Designing a minibinder against a family IA HAD hydrolase

The binder covers a patch of helix, loop and strand on a family IA HAD hydrolase from Bacilli, where lysines and acidic side chains surround a few hydrophobic ones. All structures and effects on binding described here are computed estimates, and none has been checked by experiment.

Target sequence: MTFKAVIFDMDGVIVDTEPLQFARQKEYLQHLGITIPEETLMKMVGGNKKMAFQIISTYCKEEISFKEYYKRFGAYYADRPIDFTEILNDGIVEILEWLKSQGYRLALASSGAPEKIEAALTQCQIKDYFELILSGDMFKASKPHPEIYQTVAKKMCLTPEECLVIEDSNYGIESATRAGMYTLAKREERFPFSQEQADGLFDSFSDIQDFLEKQELKAAN

Starting binder, 94 residues: SEEALLRNLLYILAFLDDDDDDDDDDDDSSYANLMEKIKSFSDVTDEQKEKFKAFYEDHMEYVEELKEEDEELDEEELEKLDRYEAVYEKLFGQ

Predicted starting complex, target first:
């Protein structure tokens, strides 16, 4: 048997956060009376908020810092928290159920703050599937540094080769591959994600089941 | 919010406690036990404050090393540092 554990990223894998955040950014800019071409807004997705702000600031009439802009952005949505049940990716519950039924150990490794992770997993009623939940807030370096994935393997007493990672983003894929872990990426074509470092791409979570069944057959021979 | 900051602190403290020993979390995790005892920042013990301070200072040292090497922090790291700073201010601020 090649794999003993499956490690999930949260954003873009468990929950489809990118379209929501993109829509909120657009709504907030419209609220401020700031018009930015759609093409330019797309450059901001999946990437660096600092670079995105450099673009936004050229369209602002008042001087505002990066820190202050996103503080106000957060405050604007404070009474409209994310309903993670509305953005749960199709097939997640089914694949988590199947993986657990087959004896795979499950972990979550997310760059998100602990309270965001807790909210998502609790609202979607999937927290109990995960033996281990790690937030990027626990580590010095963020993805693409491999530390978060290396820590999953360490705490679960597994080798990197025994771990399968489910990711979607450039930074997440690099983090997992640098940790020495086989990485499947959920195909993302709506936003300019770079996914070529992954060992494979998949379209639906049932593809993960198909992949693992093939691996089990190979190991049995 | 202050509740979110407190929860983030408790997750970090639980992680630091778990990293120091091999206790499992079958009955109540280290996080669950902290949630029971700590309802506000005023409930945080001096020992817990010092544990977070050491964690925070170690991360700030790492950030200074990156700056000396002309490496930029990405946005996720900047957001993380803002959360650490907010917790630090609640624990040690005036």
């Amino acid at each position: 048997m090649t794999f003993k554990a499956v490690i999930f990223d949260m954003d873009g894998v468990i929950v489809d956060t990118e379209p929501l955040q993109f829509a909120r950014q657009k709504e907030y800019l419209q609220h401020l009376g700031i018009t930015i071409p759609e093409e330019t807004l797309m450059k901001m997705v999946g990437g660096n908020k600092k670079m995105a702000f450099q673009i936004i600031s050229t369209y602002c009439k008042e001087e505002i810092s990066f820190k202050e802009y996103y503080k106000r952005f957060g405050a604007y949505y404070a009474d409209r928290p994310i309903d993670f049940t509305e953005i749960l990716n199709d097939g997640i519950v089914e694949i988590l159920e199947w993986l657990k039924s087959q004896g795979y150990r499950l972990a979550l490794a997310s760059s998100g703050a602990p309270e965001k992770i807790e909210a998502a997993l609790t609202q979607c009623q999937i927290k109990d599937y995960f033996e281990l939940i790690l937030s990027g807030d626990m580590f010095k370096a963020s993805k693409p540094h491999p530390e978060i994935y290396q820590t999953v393997a360490k705490k679960m007493c597994l080798t990197p080769e025994e771990c399968l990672v489910i990711e979607d983003s450039n930074y997440g894929i690099e983090s997992a591959t640098r940790a020495g872990m086989y990485t499947l990426a959920k195909r993302e074509e709506r936003f300019p994600f770079s996914q070529e470092q992954a060992d494979g791409l998949f379209d639906s979570f049932s593809d993960i089941q198909d992949f693992l069944e093939k691996q089990e057959l190979k190991a049995a021979n | 919010s202050e509740e979110a900051l407190l929860r983030n602190l408790l997750y970090i403290l639980a992680f630091l406690d778990d990293d120091d020993d091999d206790d499992d979390d079958d009955d109540d995790s280290s996080y669950a036990n902290l949630m029971e005892k700590i309802k506000s920042f005023s409930d945080v013990t001096d020992e817990q404050k010092e544990k977070f301070k050491a964690f925070y200072e170690d991360h700030m040292e790492y950030v200074e090393e990156l700056k000396e090497e002309d490496e930029e922090l990405d946005e996720e790291e900047l957001e993380k540092l803002d959360r650490y700073e907010a917790v630090y201010e609640k624990l040690f601020g005036q």

At the start, binder helix 1 runs from target P114, E115 and E118 across M138 to K155. Helix 3 lies against target M138 through A141, and helix 4 reaches target D137 and K49. Each step mutates the binder and compares the result with the baseline, the best design up to that point.

Step 1. With N8E+H59F, binding is expected to fall far below the baseline. In helix 1, N8 rests on target P114 and hydrogen-bonds to E115, and a glutamate there would face a like charge. In helix 3, H59 hydrogen-bonds to the backbone of target F139 and K140, which a phenylalanine side chain cannot do. Either mutation could be responsible, but the variant has no reliable bound model to inspect.

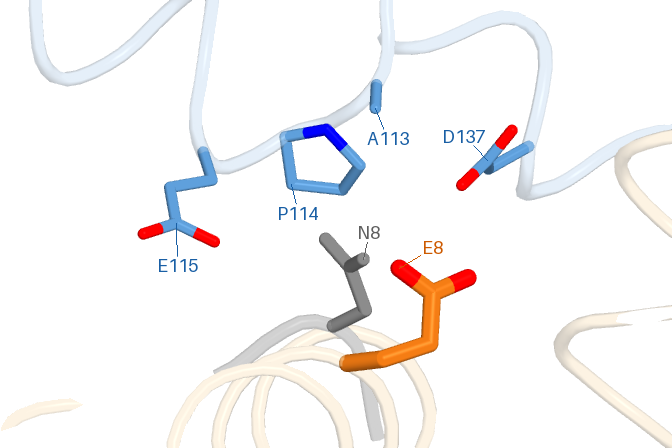
N8E beside target P114 and E115, with the old side chain in gray, the new one in orange and target residues in blue. The close-ups each come from a single predicted structure, whose polar contacts are dashed; a bond that most other predictions lack is treated as absent in the text.

Step 2. The binding outlook for D18N+E75L+E79A+D82E is likely neutral. In helix 1, N18 gives up the salt bridge to target K155. In helix 4, A79 loses the one to target K49, while L75 keeps its packing on K49 and adds target F66 and Y70. E82 only grazes the target. The extra hydrophobic contact may offset the lost charge pairs, or those pairs may matter little. The baseline stays.

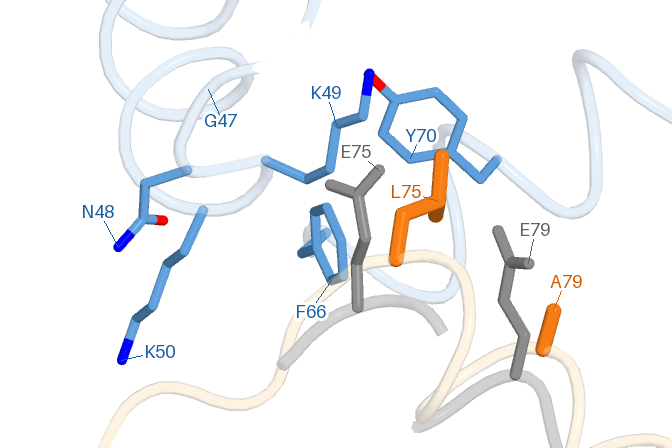
E75L and E79A near target K49, F66 and Y70.

Step 3. If Y84D is tested, it should come out behind the baseline. Y84, in helix 4, lies against target D137 and hydrogen-bonds to its backbone. The shorter aspartate makes no lasting contact and may be repelled by D137. The binder gains contacts with target M138, S142 and K155, apparently too little to compensate, while helix 1 loses some of its hold on target P114, E115 and E118.

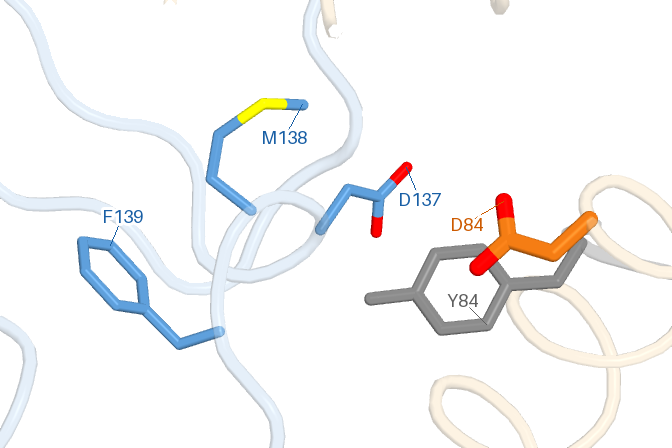
Y84D beside target D137, M138 and F139.

Step 4. As for A4V+D58E+E76P+Y84P, the binder is predicted to end up binding much worse. No dependable complex emerges. V4 adds bulk where helix 1 meets target E115, and E58 lengthens the helix 3 side chain paired with target K140. The likelier problem is the prolines, which break backbone hydrogen bonding in helix 4 and also remove the Y84 ring from target D137.

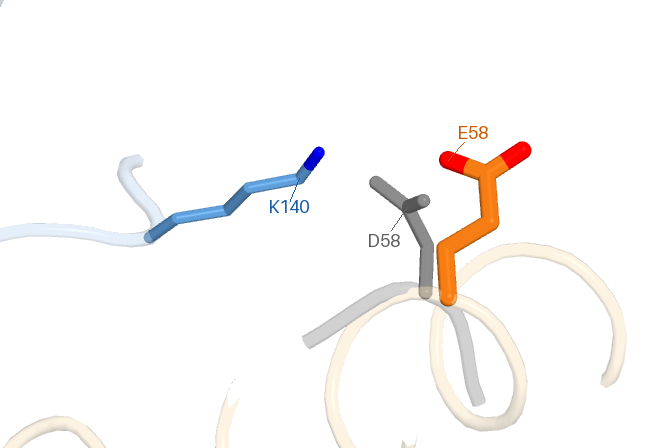
D58E beside target K140, with the variant laid onto the earlier design's pose.

Step 5. Against the baseline, D18G+Y62Q is predicted to leave a far poorer binder. Its position on the target becomes uncertain. Glycine removes the salt bridge to target K155 and tends to loosen a helix, while glutamine takes away the helix 3 ring that covers target K140 and A141. The salt bridge also disappears in step 2 with no net cost, so the lost ring or the added flexibility is more suspect.

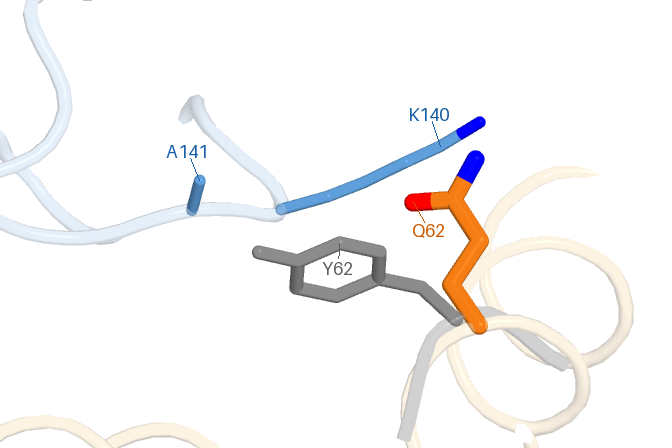
Y62Q beside target K140 and A141.

Step 6. Once N8A+D74S is introduced, binding is expected to drop sharply. A8 cannot hydrogen-bond to target E115 and only brushes P114 and D137. Position 74, in the loop before helix 4, is marginal to the interface with either side chain. That points to the loss of N8, although removing D74 could also disturb the start of the helix.

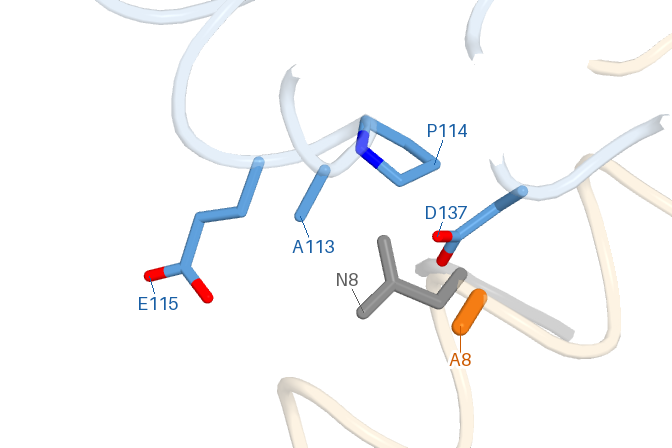
N8A near target P114, E115 and D137.

Step 7. For Y11S+F55M+E75S+K80N, the predicted outlook is strongly negative. No convincing bound arrangement is found. Y11 in helix 1 and F55 in helix 3 both press on target M138, and Y11 also hydrogen-bonds to E118. In helix 4, E75 leans on target K49, and K80 donates hydrogen bonds to the backbone of target G136, F139 and K140. The replacements give up aromatic surface or reach, and their separate costs are unknown.

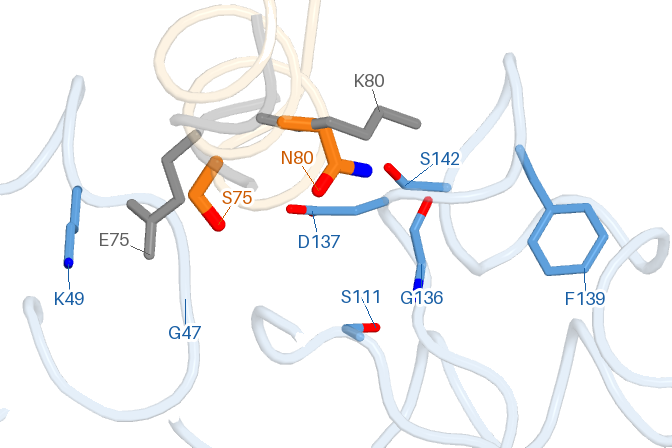
K80N and E75S near target K49, G136, D137 and F139, with the variant laid onto the earlier design's pose.

Step 8. E3D+D82E should come out about level with the baseline. Position 3, at the start of helix 1, has no stable contact before or after, and position 82 still just skims target K67. Exchanging one acid for another at the margins seems to matter little, and neither mutation is kept.

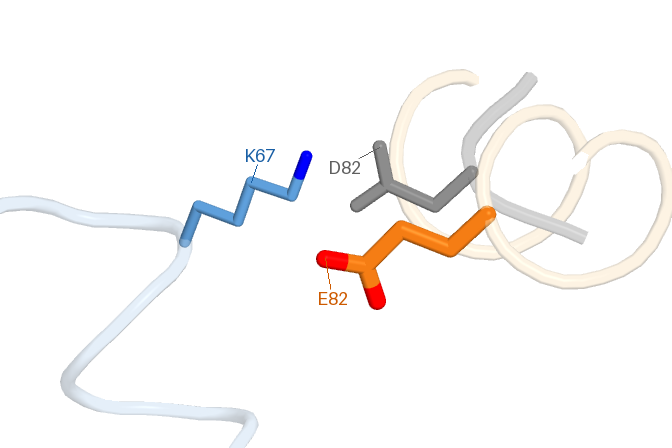
D82E beside target K67.

Step 9. With N8H+Y62N+E76W+K80R, the modeled binder ends up binding far worse. It also sits differently on the target. H8 scarcely reaches target E115, and N62 no longer covers target K140 and A141. R80 forms a salt bridge with target D137 but lacks the lysine's backbone hydrogen bonds, while W76 lies on target K49. These new contacts belong to a shifted pose and evidently do not replace the old ones.

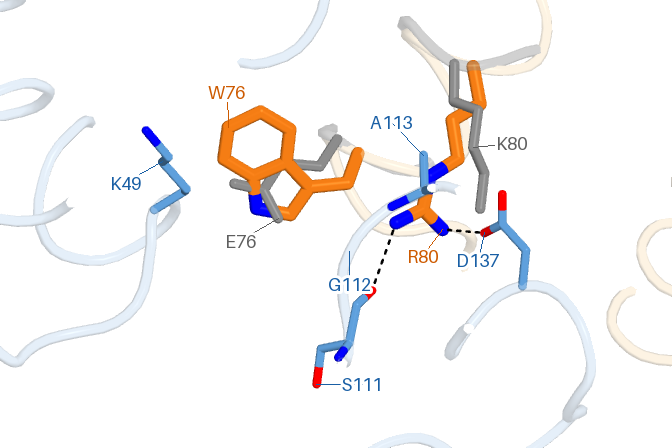
K80R and E76W near target K49, A113 and D137, with the old binder laid onto the new pose.

Step 10. Against the baseline, E76R+D82W is predicted to give a better binder. Both helix 4 positions previously make only glancing contact. R76 now hydrogen-bonds to the backbone of target K143 and lies on Y171, while W82 packs against target F66 and K67. A broad indole ring suits both a phenyl ring and the hydrocarbon stem of a lysine. Binder D19 also gains a salt bridge to target K155. The pair shares the credit and becomes the baseline.

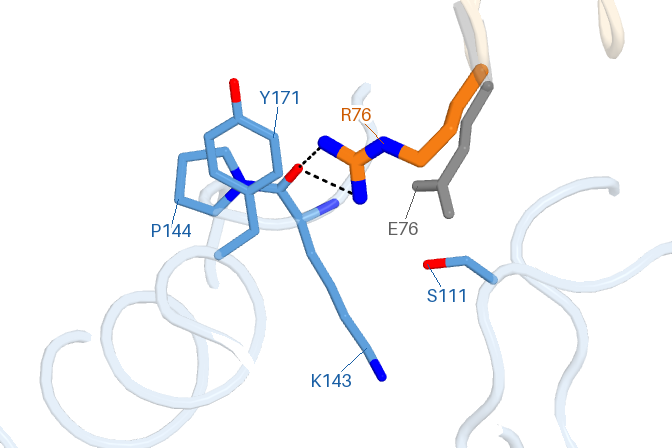
E76R among target S111, K143, P144 and Y171.

Step 11. Once F15D+H59F+R76E+E77L is made, binding is expected to decrease steeply. The complex can no longer be modeled with confidence. F15, in helix 1, sits against target L134, M138, F139 and K155, and putting a charge into that largely hydrophobic site is probably costly. The variant also replaces H59 beside target K140, undoes R76 and alters the peripheral helix 4 position 77, so F15D cannot take all the blame.

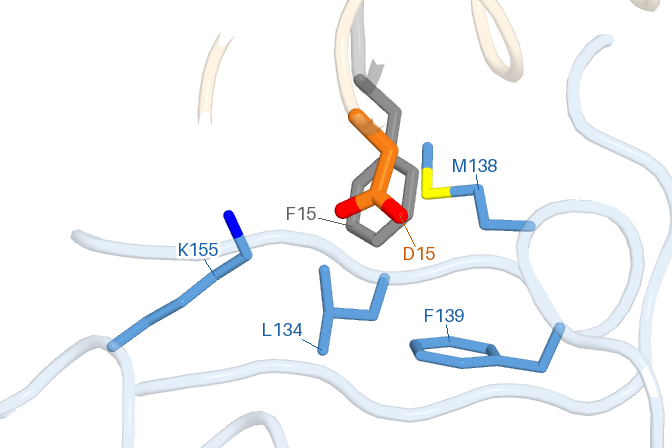
F15D among target L134, M138, F139 and K155.

Step 12. The binding outlook for D18S+D19E+E75D+E77Q is likely positive. In helix 1, S18 meets target K155 with a hydrogen bond in place of a salt bridge, and E19 keeps its charge pairing with that lysine. In helix 4, D75 retains the contacts with target N48, K49 and F66, and Q77 stays at the fringe. Such similar contacts do not explain the gain. All four mutations join the baseline.

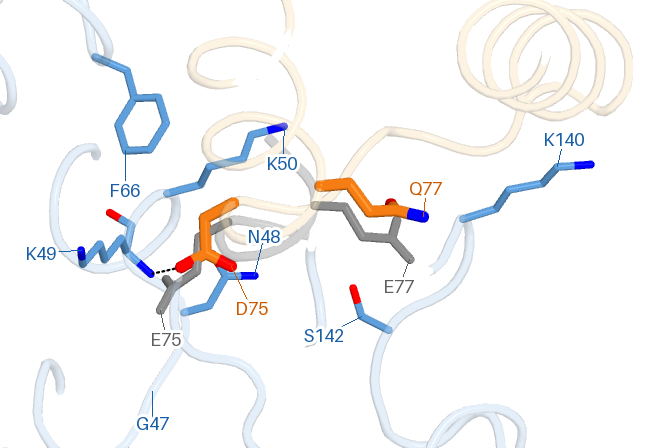
E75D and E77Q near target N48, K49, F66, K140 and S142.

Step 13. If Y62E+E79Q is tested, it should fall far behind the baseline. E62 still touches target K140 but loses A141, and forms no salt bridge despite its charge. Q79 loses the salt bridge and most of its contact with target K49. Since step 2 tolerates alanine at 79 in an earlier design, losing the Y62 ring is the more plausible cause.

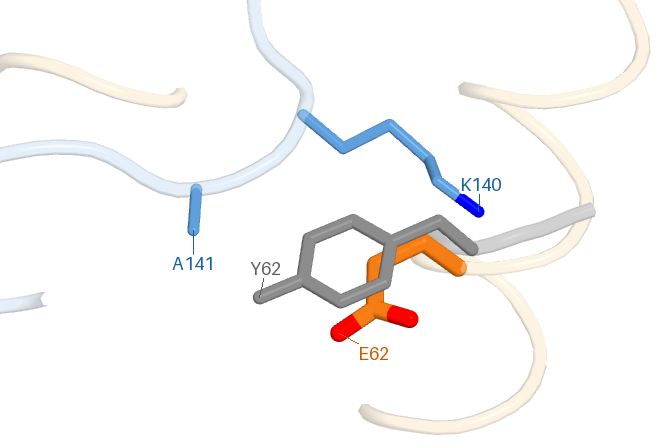
Y62E beside target K140 and A141.

Step 14. As for D27Y+W82Y, the binder is predicted to end up binding worse. Y82 packs on target F66 and K67 just as the tryptophan does. Y27, in the acidic loop after helix 1, now touches target M138, and binder R7 gains a salt bridge to target E118. The contacts alone do not account for the decline; the smaller ring at 82 or a rearranged loop might.

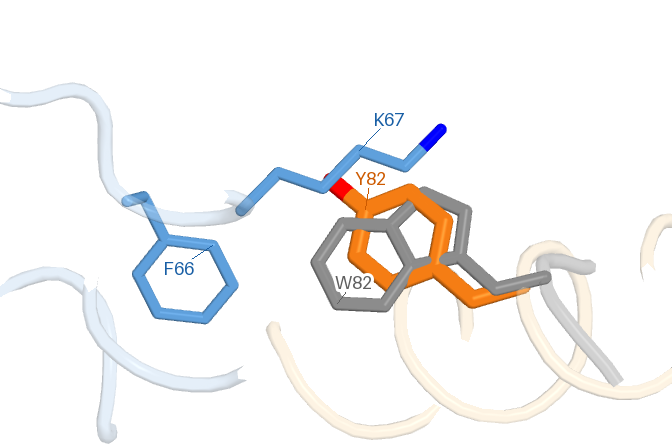
W82Y against target F66 and K67.

Step 15. Against the baseline, R7I is predicted to leave a stronger binder. The helix 1 arginine hardly touches target E118, whereas isoleucine packs on both E115 and E118. Y31, in binder helix 2, also comes to rest on target E118 and K127. A compact hydrophobic side chain seems to fit the stems of these glutamates better than a long, flexible, charged one. I7 enters the baseline.

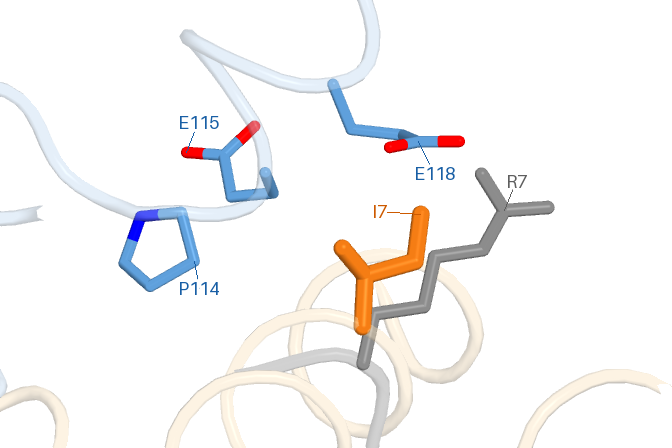
R7I beside target P114, E115 and E118.

Step 16. With R76D, binding is expected to stay about level with the baseline. D76 gives up target K143 and Y171 and rests on S142. Binder D75 gains a hydrogen bond to the backbone of target K50, while Y31 leaves target K127. Tolerance of a charge reversal suggests that the arginine's contacts are replaceable, and that W82 may account for more of the gain in step 10. R76 is retained.

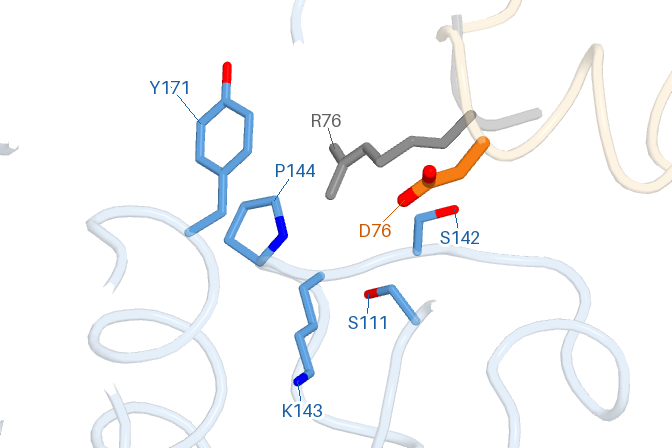
R76D near target S142, K143 and Y171.

The best design is the one from step 15, carrying R7I+D18S+D19E+E75D+E76R+E77Q+D82W. It has a confidently modeled interface and is predicted to bind far better than the starting binder.

Final sequence: SEEALLINLLYILAFLDSEDDDDDDDDDSSYANLMEKIKSFSDVTDEQKEKFKAFYEDHMEYVEELKEEDEELDDRQLEKLWRYEAVYEKLFGQ

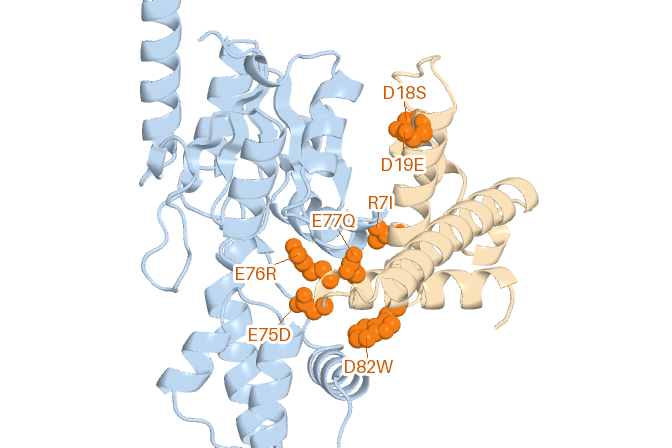
The final complex, with the target in pale blue, the binder in pale orange and side chains that differ from the start as orange spheres.

The predictions favor a binder that surrounds target M138 with aromatic rings at 11, 15 and 55, and keeps Y62 against target K140 and Y84 against D137. They also favor keeping the polar contacts of N8 with target E115, H59 with K140, and K80 with the backbone of G136, F139 and K140. Of these positions only 84 is tested alone, so the rest are inferences from combined mutations.

At the edges, the models prefer a compact hydrophobic residue at 7 against target E115 and E118, and probably tryptophan at 82 against F66 and K67. Serine at 18 with glutamate at 19 suits target K155, and positions 3, 75 and 76 allow some variation. The changes to avoid are acids or small polar residues in place of the interface aromatics, substitutions at N8 or K80, and probably proline or glycine within the contacting helices.